Researcher: The target is a DUF3137 domain-containing protein from Campylobacter ureolyticus: MKFKGKIFNARLKKEFDSKVLITNLGIISAKNLKEIKLDSVKFSQNFKVFSSDLTKAFYILNPVFIERLESLVGDKKADILLYKDEILIILDNKIDSLEPNLFKKITSLDTQEFTDQIQSFEKLIKFLRLS

The starting design is an 85-residue minibinder: MKFSKKKQKIIKKALKIAKKARKKVKENRNEYIAVVVDIDEYDDDDDKEDVYKFMLLLIRLVIAVRDGNFTPSTILKLASAVLNP

Predicted structure:
Amino acid sequence: MKFKGKIFNARLKKEFDSKVLITNLGIISAKNLKEIKLDSVKFSQNFKVFSSDLTKAFYILNPVFIERLESLVGDKKADILLYKDEILIILDNKIDSLEPNLFKKITSLDTQEFTDQIQSFEKLIKFLRLS
Amino acid sequence: MKFSKKKQKIIKKALKIAKKARKKVKENRNEYIAVVVDIDEYDDDDDKEDVYKFMLLLIRLVIAVRDGNFTPSTILKLASAVLNP
Repeated sequence: MKFKGKIFNARLKKEFDSKVLITNLGIISAKNLKEIKLDSVKFSQNFKVFSSDLTKAFYILNPVFIERLESLVGDKKADILLYKDEILIILDNKIDSLEPNLFKKITSLDTQEFTDQIQSFEKLIKFLRLS
Repeated sequence: MKFSKKKQKIIKKALKIAKKARKKVKENRNEYIAVVVDIDEYDDDDDKEDVYKFMLLLIRLVIAVRDGNFTPSTILKLASAVLNP
């Protein structure tokens, strides 16, 4: 397996008795989960969503959660899992190769990017813990 | 050892990275974990479930390293919980 990226994990105040997977990276398996469709066209163009309980998944995946998740992920590929009292995010640093002439830079600014990603993750988990 | 050869490879990969990743773990103790990961190993046999279990085990081991609880007993307990639930 070849992977360069970040992993974020936190415990939340509430327990999810369903499994919700948001994916375009493909590391976390959707086995035994059913795909659902969200209202957001932009989000649905970038991610597939799977769940063990469709009703509970729609409750979790509200517009504020989606906005904060998109702020964290940006234009990168990610897998996001909500299960039990935890959130797990696997974020790929690699830029999508759909534009083969796009120059990728991995520079000293990677530290600032990680700091910004942590701040976005903190906002996301604060929202999840309050709602 | 109670683990298959494939599971033993997963454990060894996760242990190696957990030790190296400690320096890059950003700490807000008990609030969250954030880890920079750099894996440069090719393995055609890995399926998605193996990769997921690897990532989950890695997170648990990083927490153990951070907390000073990175002992053979804890490693076996965590590996068993993730790989043989």

Where does it sit?

Modeller: A binder strand pairs with the target's N-terminal strand, while its second helix covers the target's Met1, Phe3, Ile7 and Ile27. A binder loop meets the target helix running through Phe114 to Arg129. All structures and binding effects here come from computation, not measurement. Each trial alters the best binder so far, the template.

Researcher: The first trial changes asparagine 28 to glutamine in the first helix, without steady target contact, and valine 51 to leucine in the second, against the target's Met1 and Ile27. Which way does binding move?

Modeller: Upward, in the prediction, so this becomes the template. Leu51 keeps both contacts and adds the target's Phe3, while Gln28 still has no steady partner. The longer side chain probably fills that hydrophobic patch better, though neither substitution is tried alone.

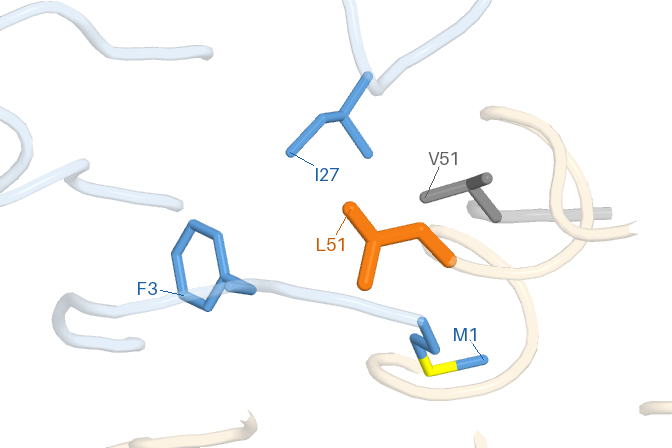
Valine 51 to leucine beside the target's Met1, Phe3 and Ile27, with the old side chain gray, the new orange and target residues blue. Throughout, dashed lines are the polar contacts of just the one model drawn; the discussion ignores those that don't recur across predictions.

Researcher: Next come glutamate 31 to aspartate, and alanine 34, lysine 48 and leucine 51 to arginine. Glu31 forms a salt bridge with the target's Arg129, Ala34 touches its Phe8, Phe114 and Ile118, Lys48 its Gly26, and Leu51 the Phe3 patch. How does this compare with the template?

Modeller: It falls far short in predicted affinity, with no reliable placement on the target. Two arginines replace hydrophobic contacts, where burying charge is probably costly.

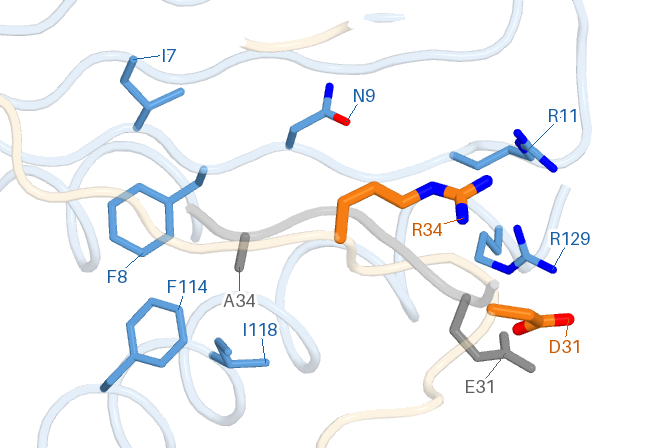
Alanine 34 to arginine and glutamate 31 to aspartate, with the target's Phe8, Phe114, Ile118 and Arg129.

Researcher: Take isoleucine 33 to aspartate, valine 37 to leucine, leucine 51 to tryptophan and leucine 56 to isoleucine. Ile33 makes a backbone hydrogen bond to the target's Asn9, Val37 one to its Gly5 while touching Phe3 and Ile7, Leu51 fills its patch, and Leu56 grazes the target's Leu88. Is this a stronger binder?

Modeller: No, it is predicted to be weaker. The binder shifts, losing the Arg129 salt bridge. Leu37 bonds to Ile7's backbone but loses its packing, Trp51 misses Met1, Asp33 makes only glancing contacts and Ile56 no steady ones. Poorer hydrophobic coverage may be responsible.

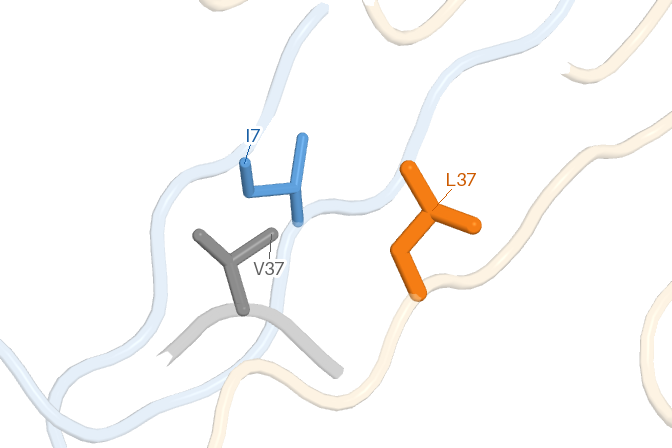
Valine 37 to leucine near the target's Ile7, with the old binder overlaid on the new pose.

Researcher: The binder's Tyr32 rests on the target's Ile118, Phe121 and Glu122, hydrogen bonding to the last, and its Met55 lies against Phe3, Ile7 and Ile90. Any penalty from tyrosine 32 to arginine with methionine 55 to arginine?

Modeller: Yes, a large predicted penalty, and the docking becomes uncertain. Arginine might suit Glu122, but both substitutions bring charge to largely nonpolar surfaces.

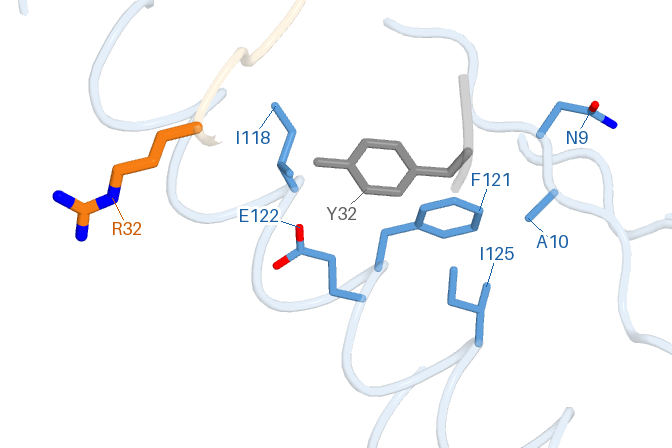
Tyrosine 32 to arginine, overlaid on the template's pose near the target's Ile118, Phe121 and Glu122.

Researcher: The binder's Val35 pairs through its backbone with the target's Ile7, and Lys48 touches the target's Gly26. Would valine 35 to alanine with lysine 48 to arginine bind better or worse?

Modeller: Far worse, as modelled. Ala35 keeps the backbone bond, but Arg48 has no steady contact, and the binder's Met55 leaves Ile7 while its Ile39 gains Phe3. These modest changes hardly explain the drop, though alanine favors strands less than valine does.

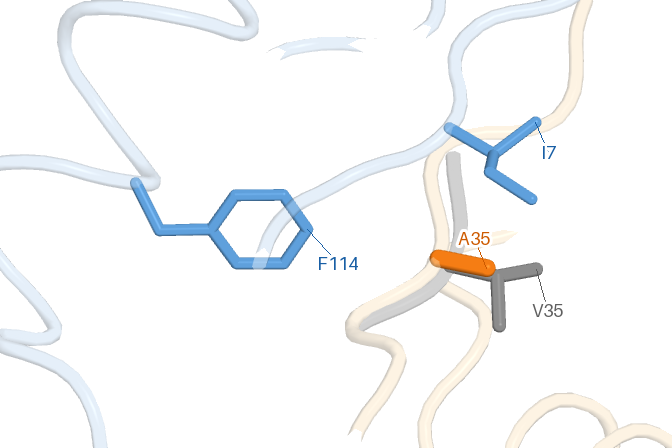
Valine 35 to alanine, with the target's Ile7 and Phe114.

Researcher: Now valine 35 to glutamine, aspartate 50 to arginine, and leucines 51 and 56 to tyrosine. Val35 and Leu51 sit as before, while Asp50 and Leu56 only brush the target's Met1 and Leu88, respectively. Is affinity lost?

Modeller: Yes, much of the predicted affinity goes, and no convincing complex emerges. Two tyrosines may crowd the helix face, but the four substitutions cannot be separated.

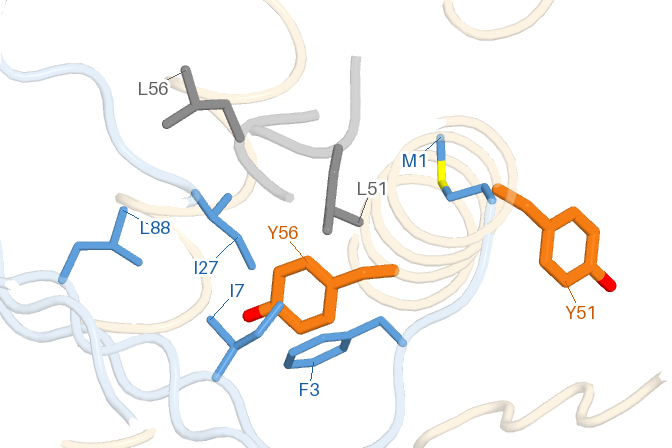
Leucines 51 and 56 to tyrosine, overlaid on the template's pose near the target's Met1, Phe3, Ile27 and Leu88.

Researcher: The binder's Ala34 touches the target's Phe8, Phe114 and Ile118, and its Ile59 touches Ile7, Asn9 and Leu88. Where do alanine 34 to isoleucine and isoleucine 59 to glutamine move binding?

Modeller: Downward, by prediction. Ile34 finds no additional partners, and Gln59 retains only Leu88. The binder's Arg66 gains a salt bridge to the target's Glu86, but binder residues 32, 36 and 51 each lose a hydrophobic contact, which probably matters more.

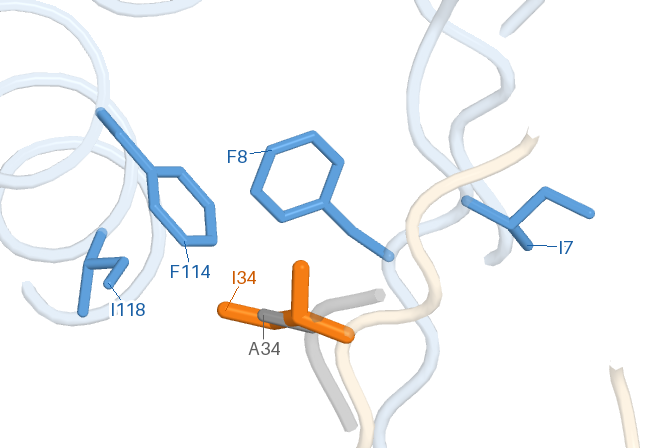
Alanine 34 to isoleucine among the target's Phe8, Phe114 and Ile118.

Researcher: What about isoleucine 33 to asparagine with alanine 34 to serine? These loop residues supply the backbone bond to the target's Asn9 and the packing on its Phe8, Phe114 and Ile118. How does the variant compare?

Modeller: It outperforms the template in the prediction and replaces it. The binder shifts: Ser34 touches the target's Ala10, and Asn33 lightly brushes its surroundings. The binder's Glu31 loses its salt bridge, and Tyr32 trades the target's Ile118 and Phe121 for Lys126 and Arg129. The strand pairing slides by two residues. Polar side chains may suit the repositioned loop, but the variant carrying Asp33 shifts similarly and fares worse, so movement alone is no explanation.

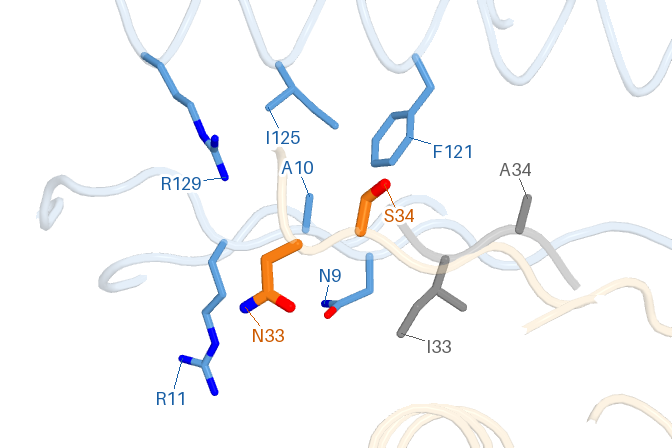
Alanine 34 to serine and isoleucine 33 to asparagine near the target's Asn9, Ala10 and Arg129, with the old binder overlaid on the new pose.

Researcher: The binder's Ile39 now sits on the target's Phe3 and Ile7 and pairs with its Gly5, while Asp46 skims Met1. Do isoleucine 39 to histidine and aspartate 46 to leucine make a stronger binder?

Modeller: No, a far weaker one is predicted, without a dependable pose. A polar ring probably fits poorly between those hydrophobic residues, although the loop substitution may contribute.

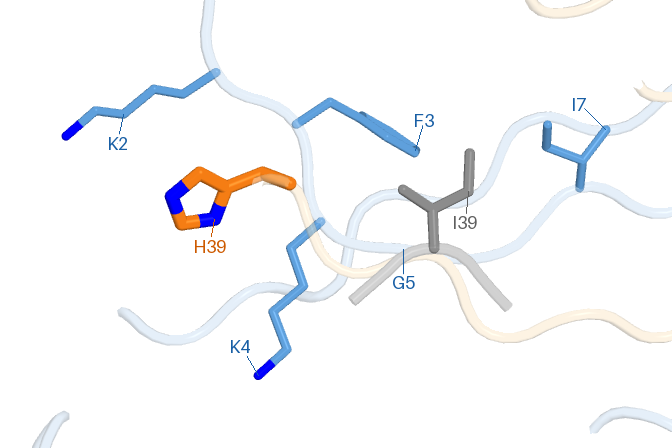
Isoleucine 39 to histidine, overlaid on the template's pose near the target's Phe3, Gly5 and Ile7.

Researcher: In the second helix, Tyr52 covers the target's Ile27, Ile28 and Leu88, and Leu58 just reaches its Ile7. Any penalty from tyrosine 52 to phenylalanine with leucine 58 to phenylalanine?

Modeller: Yes, the computed penalty is heavy, and the binder's position becomes unclear. The old contacts do not explain it. Either the lost hydroxyl or the added bulk at 58 could matter.

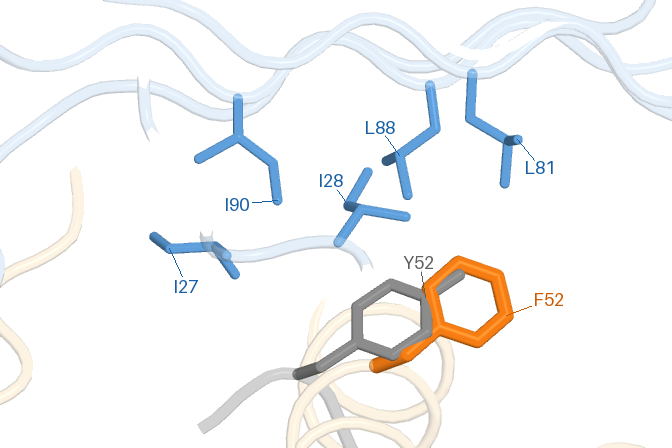
Tyrosine 52 to phenylalanine, with the target's Ile27, Ile28 and Leu88.

Researcher: The binder's Val35 now pairs with the target's Asn9, and Leu51 touches its Met1 and Ile27. Better or worse with valine 35 to proline and leucine 51 to lysine?

Modeller: Much worse, the prediction says, with no trustworthy pose. Proline lacks the amide hydrogen used in strand pairing, and lysine brings charge to a greasy patch. Either could be enough.

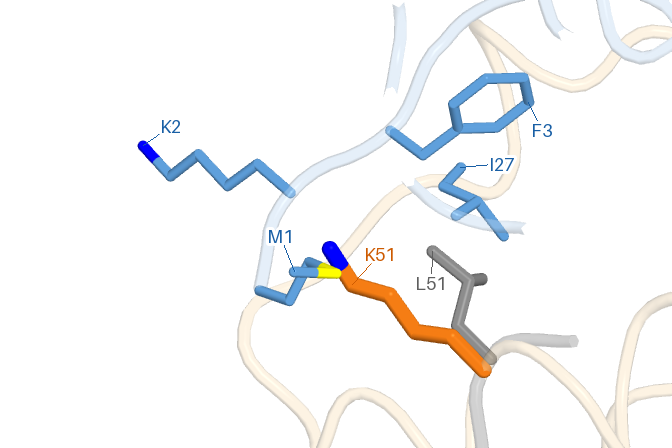
Leucine 51 to lysine, overlaid on the template's pose near the target's Met1, Phe3 and Ile27.

Researcher: Consider aspartate 40 to tryptophan, at the fringe by the target's Lys4, and tyrosine 52 to tryptophan, over its Ile27, Ile28 and Leu88. Does the variant lose affinity?

Modeller: Yes, predicted affinity drops sharply, and the arrangement is uncertain. Position 52 may need tyrosine's particular shape and hydroxyl, though Trp40 could also disturb its loop.

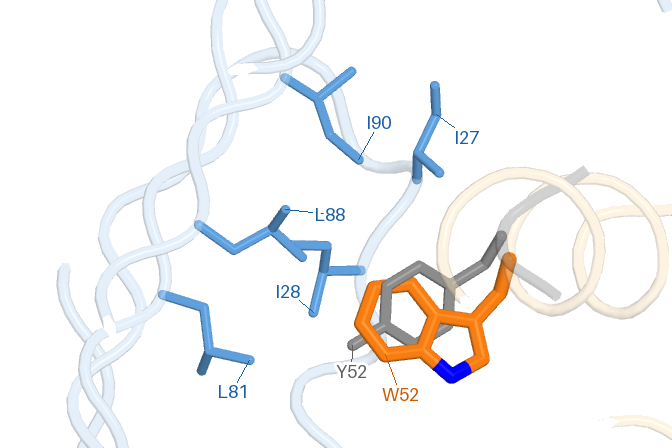
Tyrosine 52 to tryptophan, overlaid on the template's pose near the target's Ile27, Ile28 and Leu88.

Researcher: The binder's Ile59 touches the target's Ile7 and Asn9, and its Arg60 forms a salt bridge with Glu86, close to the like-charged Arg11. Which way do isoleucine 59 to phenylalanine and arginine 60 to valine move binding?

Modeller: Steeply downward in the model, leaving no credible pose. Valine removes a possible repulsion but also the salt bridge, and phenylalanine may fit badly against the strand.

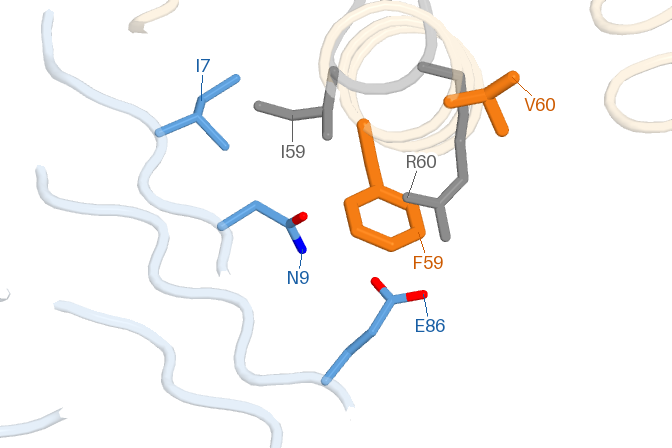
Isoleucine 59 to phenylalanine and arginine 60 to valine, overlaid on the template's pose near the target's Ile7, Asn9 and Glu86.

Researcher: How does aspartate 45 to valine with methionine 55 to tryptophan compare? Asp45 grazes the target's Met1, and Met55 nestles among its Phe3, Ile7, Ile27 and Ile90.

Modeller: Its expected affinity falls well short of the template's, with no settled placement. That pocket probably suits flexible, uncharged methionine better than a large rigid ring.

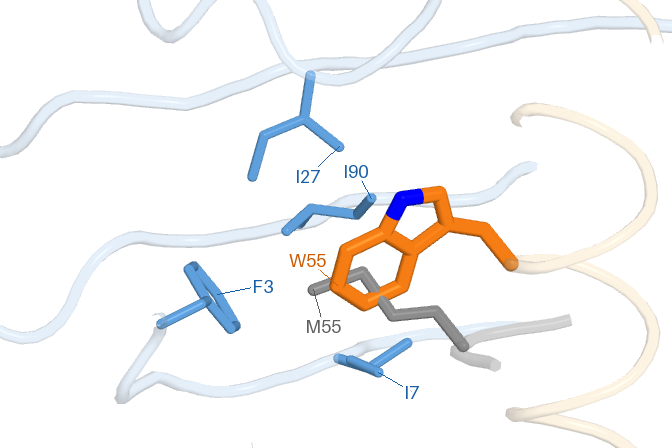
Methionine 55 to tryptophan among the target's Phe3, Ile7, Ile27 and Ile90.

Researcher: The binder's Val36 contacts the target's Phe8 and Phe114, and Leu51 its Met1 and Ile27. Is binding stronger with valine 36 to alanine and leucine 51 to serine?

Modeller: No, it is computed to be much weaker. Ala36 keeps its partners and adds the target's Ile118, but Ser51 only skims Met1, and the binder's Tyr32, Lys48 and Tyr52 each lose a contact. Despite gains elsewhere, the patch under 51 is probably left underfilled.

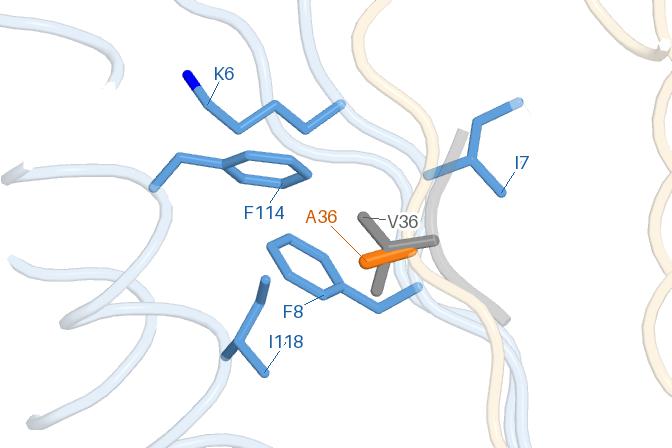
Valine 36 to alanine, with the target's Phe8, Phe114 and Ile118.

Researcher: Next are aspartate 38 to tyrosine, tyrosine 42 to glutamate, tyrosine 52 to alanine and isoleucine 59 to lysine. Asp38 touches the target's Lys6, Tyr42 pairs with and rests on its Phe3, Tyr52 covers Ile27, Ile28 and Leu88, and Ile59 meets Ile7 and Asn9. Any penalty?

Modeller: Yes, a severe one is predicted, and the pose is unresolved. Three hydrophobic contacts become charged or truncated together, which likely strips away too much packing.

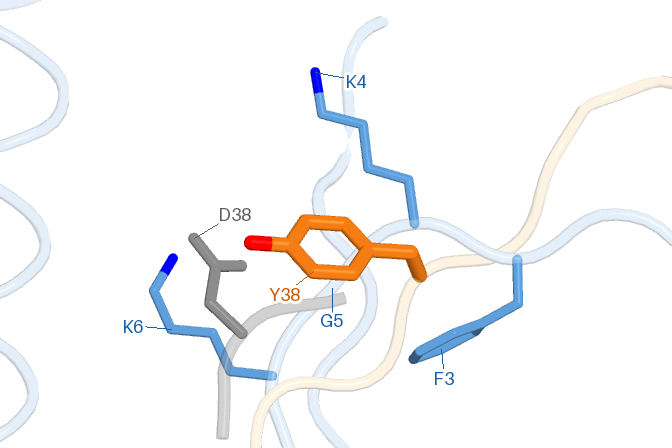
Aspartate 38 to tyrosine, overlaid on the template's pose near the target's Lys4, Gly5 and Lys6.

Researcher: Take arginine 22 to glutamate, aspartate 38 to valine, isoleucine 39 to valine and aspartate 47 to serine. Arg22 has no steady target contact, Asp38 touches the target's Lys6, Ile39 its Phe3, Gly5 and Ile7, and Asp47 brushes Met1. Better or worse?

Modeller: Better, by prediction, making this the template. Val38 reaches the target's Phe114 and Val39 preserves the earlier contacts, though the binder's Ser34 leaves Ala10. Glu22 and Ser47 add no contacts. Valine's strand preference and the new packing plausibly help, but no substitution is isolated.

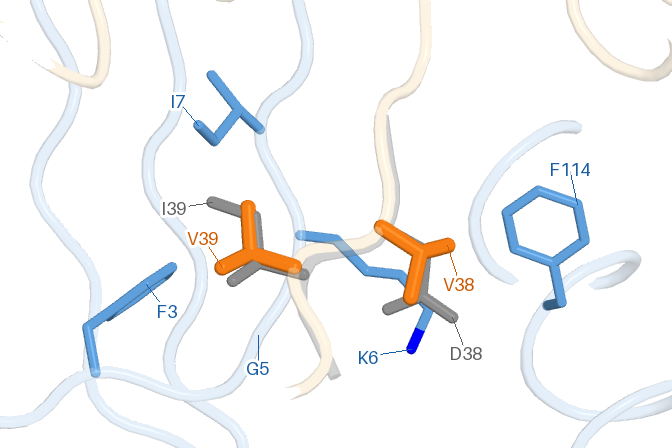
Isoleucine 39 and aspartate 38 to valine, with the target's Phe3, Ile7 and Phe114.

Researcher: Which design is best overall?

Modeller: That one, predicted to bind far better than the start, with a confidently modelled interface. It carries Glu22, Gln28, Asn33, Ser34, Val38, Val39, Ser47 and Leu51: MKFSKKKQKIIKKALKIAKKAEKKVKEQRNEYNSVVVVVDEYDDDDSKEDLYKFMLLLIRLVIAVRDGNFTPSTILKLASAVLNP

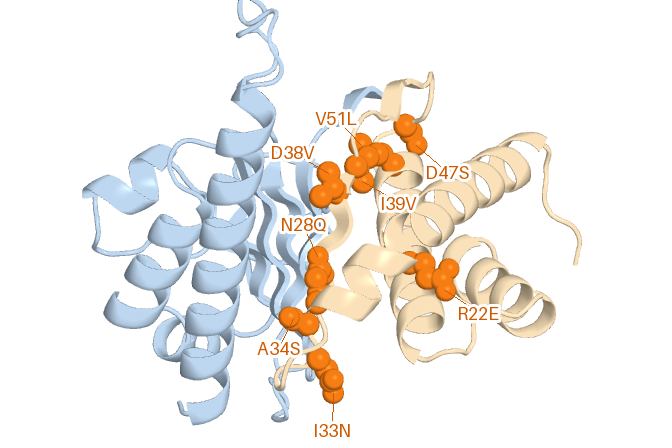
The final complex, target pale blue and binder pale orange, with side chains that differ from the start as orange spheres.

Researcher: What does this target want from a binder?

Modeller: The predictions favor extended backbone pairing with the target's Met1, Phe3, Gly5, Ile7 and Asn9, supported by valines at binder positions 35 to 39 and by Tyr42. The target's hydrophobic face around Phe3, Ile7 and Ile27 takes leucine at 51, tyrosine at 52, methionine at 55 and isoleucine at 59. At the edges, the binder keeps Tyr32 against the target's helix, small polar residues at 33 and 34, and Arg60 opposite the target's Glu86.

They disfavor proline in the strand, and charge, extra bulk or truncation on the hydrophobic face. Because every trial combines substitutions, each single-position preference remains an inference.